User: The target is a KTSC domain-containing protein from Phyllobacteriaceae.

Target sequence: MPSTSIRKFDYDRNNRVLLVWFVASGKHYEFSDVPPEIFTAFKSAFAKGRYFNEHIRNHFRHRLVGPASFKD

Starting minibinder sequence: SLRERRYIQRIGNDVESIHAKIQAVKRAGDPDRVARLRKYESELESLRSKLLALLKAGSENAFPIDQVIALIVDDLNQISRLIAQ

The two are predicted to dock like this:
Amino acid sequence: MPSTSIRKFDYDRNNRVLLVWFVASGKHYEFSDVPPEIFTAFKSAFAKGRYFNEHIRNHFRHRLVGPASFKD
Amino acid sequence: SLRERRYIQRIGNDVESIHAKIQAVKRAGDPDRVARLRKYESELESLRSKLLALLKAGSENAFPIDQVIALIVDDLNQISRLIAQ
């Protein structure tokens, strides 16, 4: 049963911010100072959940961005 | 939420279903394939336990739950590929 844990993602190249929306929580997180090379590899990865956990999780500072809150 | 709970329930069902498929391969599979499946099976069990603990604790931060689910889904997909070879 192929499945996905990541609903969608986006990358702000100017600010080097990677945005990732997770299926389970329905929330998204901003990862700071993500090099374009990491985004390109993530975008191209066959197993995106695995790539995220190996190369993005705990490698870059993150913050939760709730849909109801645009402040801290 | 109801949506989140249903999704997590579906993930749990998939983990149980894949265990049955792993057992079938263990009976008939070659040693190398069986060894790799045992590693994934052990990892899945650890991740399921971690997920249950996080859910019971009622964490305010959803990120640990999202992370564990991402690992479970990735393992399910890898196991499915290995079984299908």
């Amino acid at each position: 049963m192929p499945s996905t844990s990541i609903r969608k993602f986006d990358y702000d190249r100017n600010n080097r911010v990677l945005l990732v929306w997770f299926v389970a929580s329905g929330k998204h997180y901003e990862f700071s100072d993500v090099p374009p090379e990491i985004f390109t590899a993530f975008k191209s990865a066959f197993a995106k959940g695995r790539y995220f956990n190996e190369h993005i999780r705990n490698h870059f500072r993150h913050r939760l961005v709730g849909p109801a809150s645009f402040k801290d | 939420s109801l949506r989140e709970r249903r999704y997590i329930q579906r993930i749990g069902n998939d983990v149980e279903s894949i265990h049955a498929k792993i057992q079938a391969v263990k009976r008939a599979g070659d040693p190398d394939r069986v060894a790799r499946l045992r590693k994934y099976e052990s990892e899945l069990e650890s991740l399921r336990s971690k997920l249950l603990a996080l859910l019971k604790a009622g964490s305010e931060n959803a990120f640990p739950i999202d992370q564990v689910i991402a690992l479970i889904v990735d393992d399910l997909n890898q196991i499915s590929r290995l079984i299908a070879q």

All structures and binding outcomes here are computed predictions, and none comes from an assay.

Evaluate the effect of F63I on the binder's affinity for the target.

Expert: Predicted affinity decreases. F63, in the binder's third helix, nestles against target Y29, F31, F52 and H62, and its backbone hydrogen-bonds to Y29. With isoleucine, the binder has no reliable placement. Isoleucine is also hydrophobic, so this aromatic patch probably needs the breadth and flatness of a ring. The starting design remains the parent sequence.

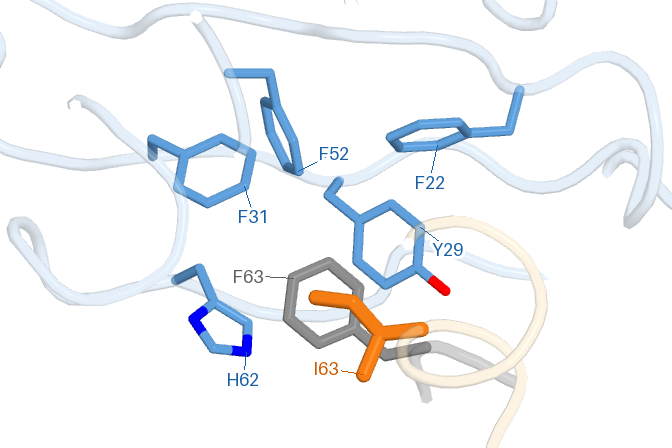
F63I beside target F22, Y29, F31, F52 and H62, with the old side chain gray, the new one orange and target residues blue. The close-ups each come from a single predicted structure, whose polar contacts are dashed; the discussion ignores those that don't recur across predictions.

User: Is binding worse or better with A62V, F63S and A70G together?

Expert: Much worse, by prediction. In the parent's third helix, A62 rests on target K27, F63 covers the aromatic patch, and A70 grazes target S5 and N53. The candidate's position on the target is uncertain. Serine removes the ring and glycine tends to loosen helices, but the loss cannot be assigned to any one substitution.

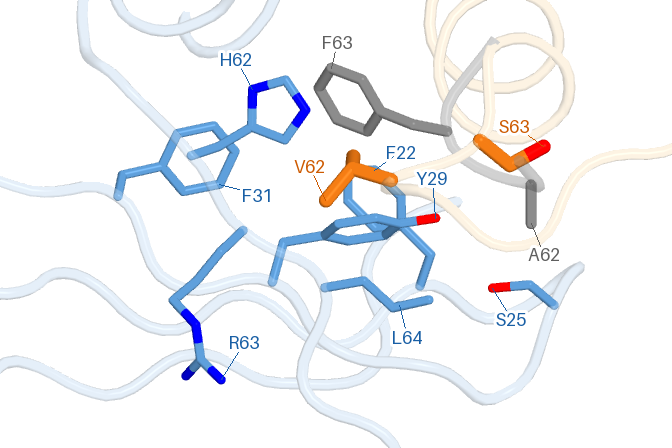
A62V and F63S, overlaid on the parent's pose, near target F22, Y29, F31 and H62.

User: How does Q67A look for binding?

Expert: Very promising: predicted binding improves greatly. Q67 in helix 3 lies against target R57. Alanine keeps that contact and adds a hydrogen bond from its backbone to target N53. Elsewhere, binder F63 reaches target R57, binder L71 meets target R50, and binder D74 bonds to the backbone of target G49. A like-charge encounter between binder R3 and target R7 also disappears. The smaller side chain plausibly lets the helix settle closer. This candidate becomes the parent sequence.

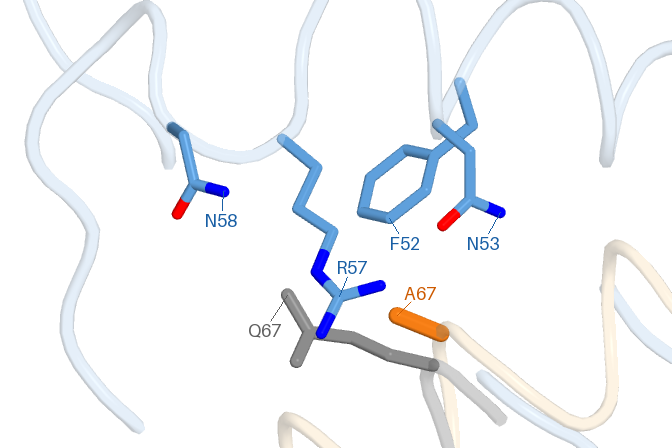
Q67A with target F52, N53, R57 and N58.

User: Evaluate the combined effect of E4F, D14E and A67R on affinity.

Expert: Computed affinity drops sharply. In helix 1 of the parent, E4 touches target A24 and D14 touches target M1, while A67 in helix 3 sits against target N53 and R57. No dependable arrangement emerges for the candidate. Arginine at 67 could crowd the interface and repel target R57, though the other substitutions may contribute.

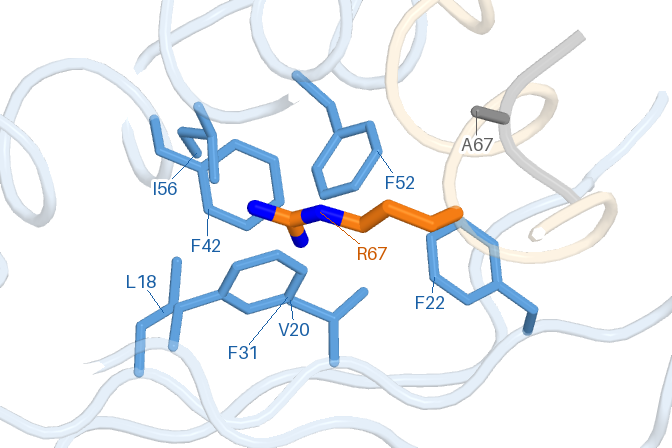
A67R, overlaid on the parent's pose, with target F22, F31, F52 and I56 among the residues drawn.

User: Is binding worse or better with F63D?

Expert: Worse, in the prediction. Aspartate keeps the backbone hydrogen bond and packing with target Y29 and forms a salt bridge with target R57, but gives up the ring's contacts with target F31, F52 and H62. Binder D14 and I18 also leave target M1. The charge pair apparently cannot repay the lost aromatic packing.

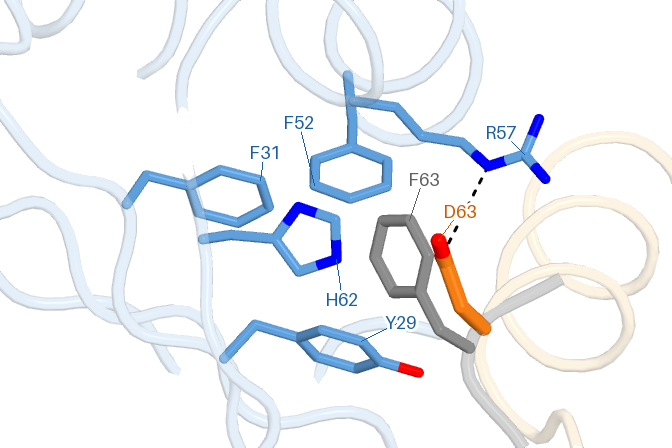
F63D among target Y29, F31, F52, R57 and H62.

User: How does L76R look for binding?

Expert: Poor; modelled binding deteriorates. L76 in helix 3 has no lasting contact with the target, and arginine only brushes target S3. Binder Y7 loses its hydrogen bond to the backbone of target T4, and binder I18 comes off target M1, so the cost may be indirect. The parent sequence still carries only Q67A.

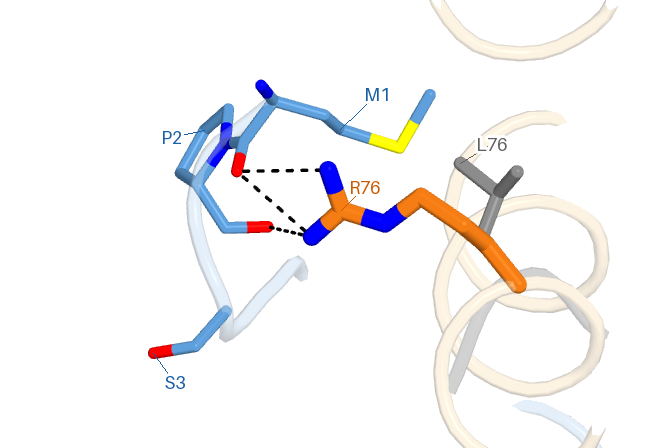
L76R near target M1, P2 and S3.

User: Evaluate the effect of D14K on affinity.

Expert: Predicted affinity falls steeply. D14 in helix 1 leans on target M1, and with lysine the binder cannot be placed with confidence. Reversing the charge may upset local electrostatics, but the contact with M1 does not explain so large a loss.

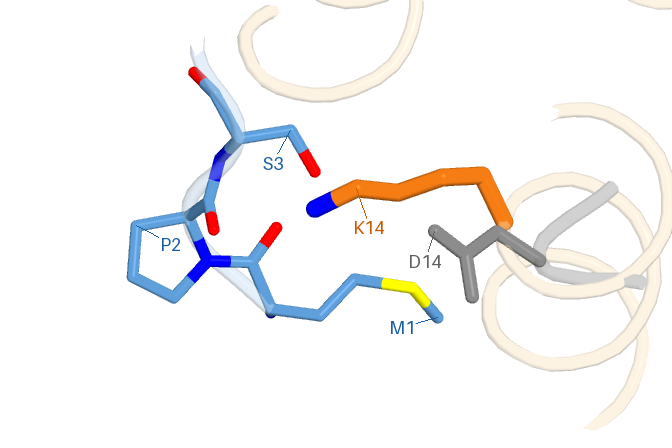
D14K, overlaid on the parent's pose, near target M1, P2 and S3.

User: Is binding worse or better with D66I?

Expert: It is predicted to be worse. D66 in helix 3 lies against target F22 and hydrogen-bonds to both the backbone and side chain of target S25. Isoleucine touches target F22 and Y29, but its side chain cannot form hydrogen bonds. Binder E4 gains contact with target S25, while binder F63 loses its backbone bond to target Y29. Despite its aromatic neighbors, position 66 seems to need a hydrogen-bond acceptor.

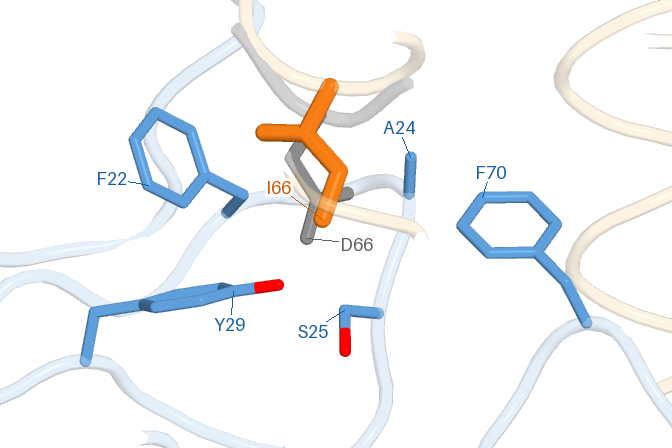
D66I with target F22, A24, S25, Y29 and F70.

User: How do A67T, D75T and S80D look for binding?

Expert: Unremarkable, with predicted binding about unchanged. All three lie in helix 3. T67 keeps alanine's backbone bond to target N53 and its contact with target R57. T75 replaces a salt bridge to target R50 with a hydrogen bond. Position 80 stays peripheral, skimming target P2 as well as M1. Threonine appears small enough for position 67, although opposing effects could be cancelling. The parent sequence is kept.

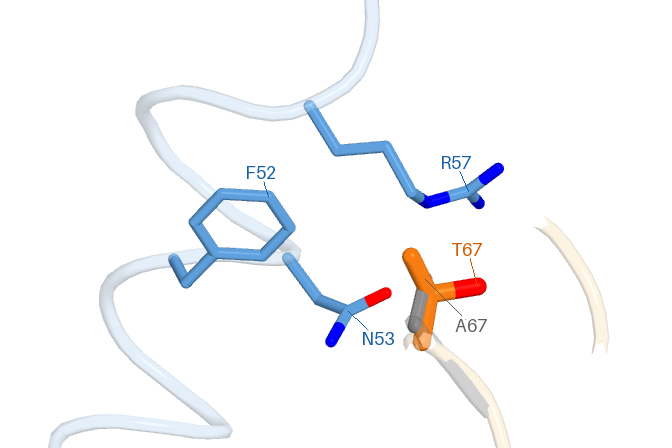
A67T beside target F52, N53 and R57.

User: Evaluate the effect of E4R on affinity.

Expert: Modelled affinity decreases greatly. E4 in helix 1 rests on target A24, whereas arginine finds no stable partner. Binder D14 and I18 lose target M1, and binder D66 loses its bond to the backbone of target S25. These scattered losses suggest that the longer, oppositely charged side chain disturbs how the binder sits.

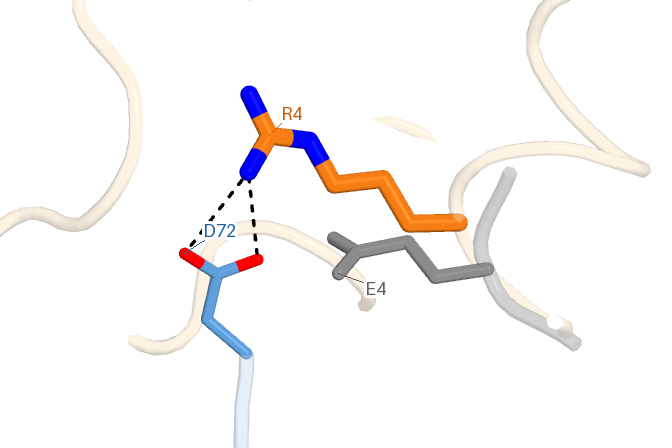
E4R with target D72, the parent binder overlaid on the candidate's pose.

User: Is binding worse or better with A67L?

Expert: Far worse, as computed. Binder A67 fits against target R57 with its backbone bonded to target N53, and leucine leaves no trustworthy bound arrangement. Leucine suits helices well, so bulk is the likelier problem. That agrees with alanine outperforming glutamine and with the apparent tolerance of compact threonine.

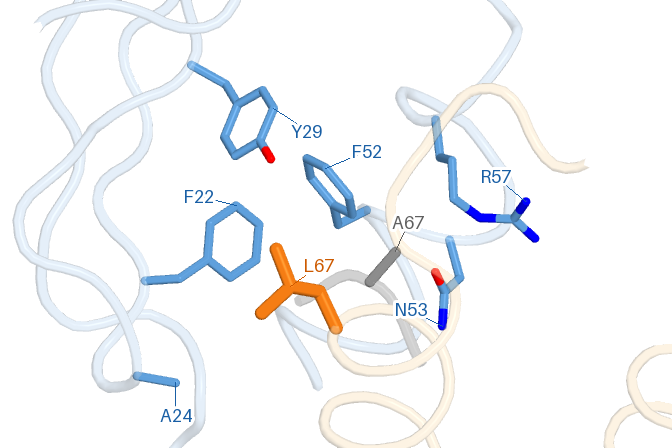
A67L with target F22, Y29, F52, N53 and R57.

User: How do A67Q, A70G and N77Q look for binding?

Expert: Very poor; predicted binding deteriorates badly. Along the parent's third helix, A67 meets target N53 and R57, A70 lies on target G49, and N77 touches target P2 while bonding to the backbone of target S3. The candidate's contacts are too uncertain to describe. Restoring glutamine at 67 undoes an earlier gain and is a reasonable suspect, but each substitution's share is unknown.

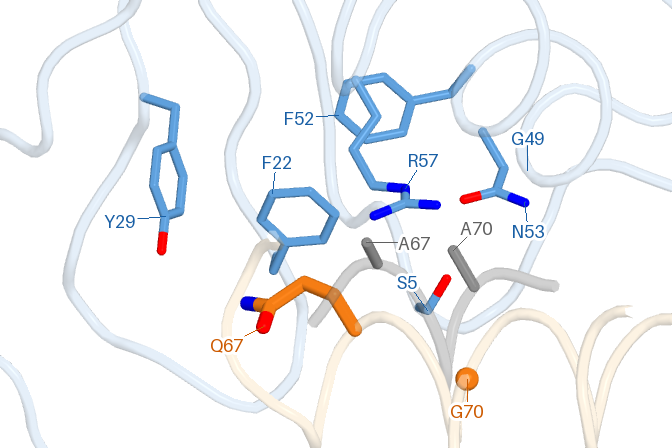
A67Q and A70G near target S5, G49, F52, N53 and R57.

User: Evaluate the effect of P64E on affinity.

Expert: Predicted affinity increases. P64, early in helix 3, hardly reaches target R57, while glutamate forms a salt bridge with it. Binder A62 picks up contact with target K27, and binder D66 loses its hydrogen bond to target Y29. The charge pair probably drives the gain: unlike F63D, this substitution engages R57 without sacrificing the ring. The parent sequence now carries Q67A and P64E.

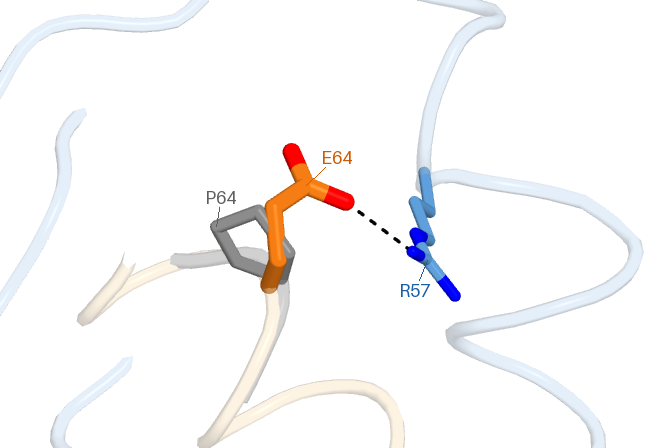
P64E beside target R57.

User: Is binding worse or better with F63G, D74V and R81M?

Expert: Much worse, according to the prediction. Glycine at binder position 63 keeps the backbone bond to target Y29 but none of the ring's packing. Binder V74 touches target A47, G49 and R50, yet lacks aspartate's hydrogen bonds to the G49 and R50 backbone. Binder M81 rests on target F46 as arginine does. Binder D66 regains its bond to target Y29, while binder D14 and A62 lose target M1 and K27, respectively. Positions 63 and 74 look the likeliest causes, though this candidate does not separate them.

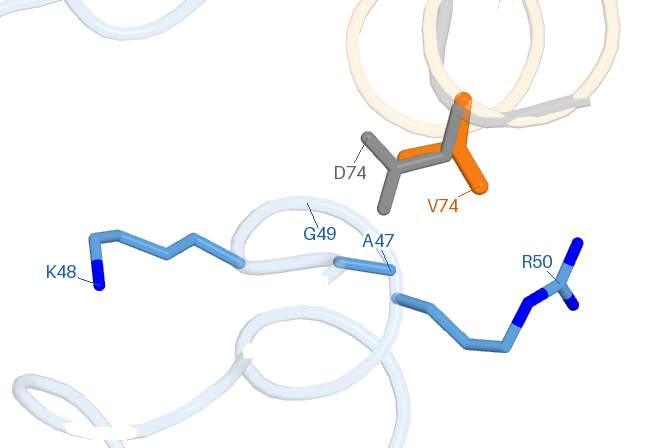
D74V with target A47, K48, G49 and R50.

User: How does S59Y look for binding?

Expert: Unremarkable; expected binding is essentially the same. Position 59 lies in a binder loop, where neither serine nor tyrosine holds a contact with the target. A ring with no partner seems to add little, and the substitution is not kept.

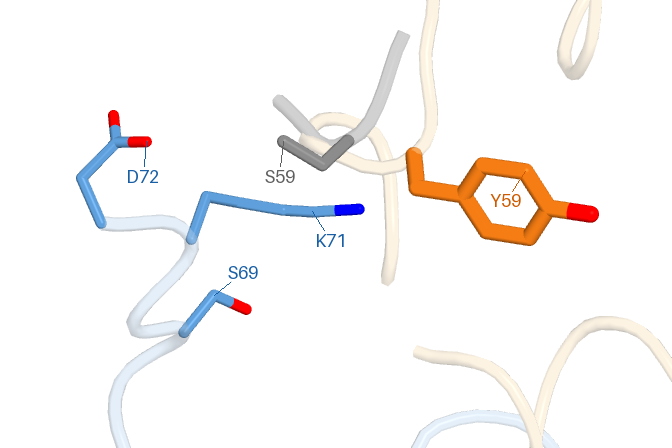
S59Y with target S69, K71 and D72.

User: Evaluate the effect of D66L, A67R and R81V on affinity.

Expert: Computed affinity decreases by a wide margin. In the parent's third helix, D66 bonds to target S25, A67 sits by target N53 and R57, and R81 lies on target F46. The candidate has no convincing placement. Removing the acceptor at 66 and enlarging 67 both echo earlier losses, but their individual effects here, and that of R81V, are unresolved.

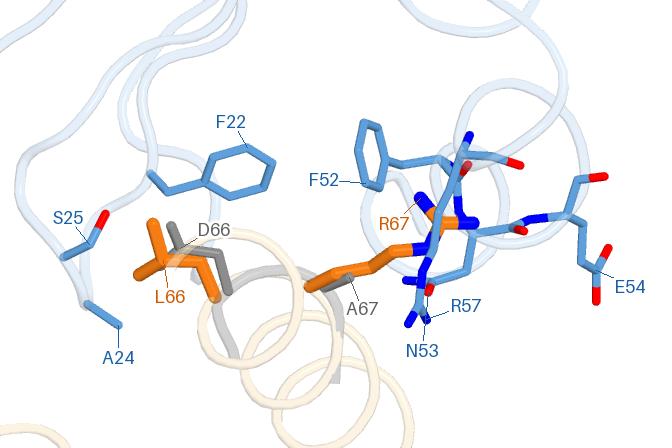
D66L and A67R, overlaid on the parent's pose, near target F22, S25, N53 and R57.

User: Is binding worse or better with D30S, V68I and L76R?

Expert: Better, by prediction. None of the original residues, D30 in a loop or V68 and L76 in helix 3, contacts the target consistently. Of their replacements, only I68 even grazes it, at R57. The binder shifts, however: its helix 1 residue E16 forms a salt bridge with target R50, and its H19 hydrogen-bonds to and rests against the same arginine. Binder Y7 lets go of target T4, V23 and A24.

The new contacts around R50 may account for the gain, but the local contacts do not explain the shift. L76R alone is unfavorable in an earlier parent, and no single substitution can be credited here. All three are carried forward.

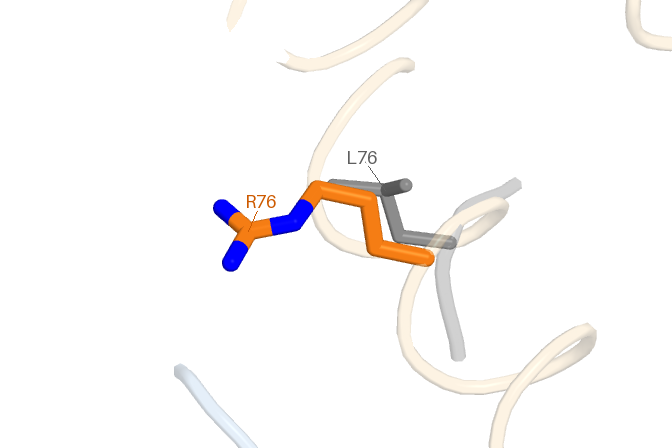
L76R, with no target residue close enough to be drawn.

User: Which design is best overall?

Expert: The one carrying D30S, P64E, Q67A, V68I and L76R. It is predicted to bind far better than the starting design, and its interface is modelled with confidence.

Final sequence: SLRERRYIQRIGNDVESIHAKIQAVKRAGSPDRVARLRKYESELESLRSKLLALLKAGSENAFEIDAIIALIVDDRNQISRLIAQ

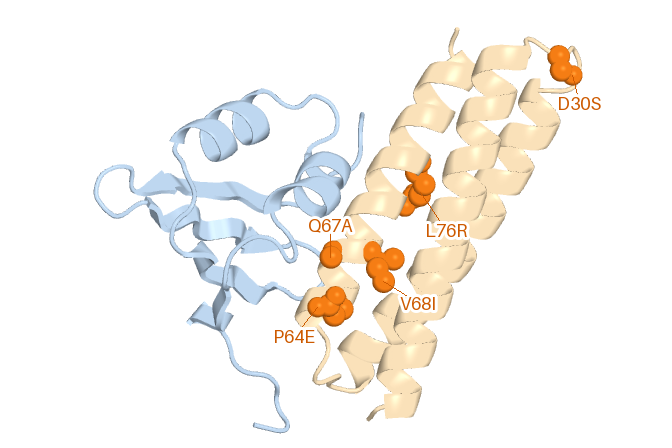
The final complex, with the target pale blue, the binder pale orange and side chains that differ from the start as orange spheres.

User: What does this target want from a binder?

Expert: The predictions favor an interface carried mainly by helix 3. They prefer phenylalanine at 63 against target Y29, F31, F52 and H62, an acidic residue at 64 to pair with target R57, aspartate at 66 to hydrogen-bond with target S25, and a small residue such as alanine at 67 beside target N53.

Further along, the best design places A70 on target G49, D74 at the backbone of target G49 and R50, N77 at target P2 and S3, and R81 on target F46. Binder E16, H19 and D75 give target R50 acidic and polar partners. These preferences are less certain, since none of these positions is changed alone.

The predictions argue against removing the ring at 63, putting a hydrophobic residue at 66, or adding a long side chain at 67. Positive charges at binder positions 4 and 14 are also costly, at least before the binder shifts. Positions with little direct contact can still matter, and are best judged in the sequence that will carry them.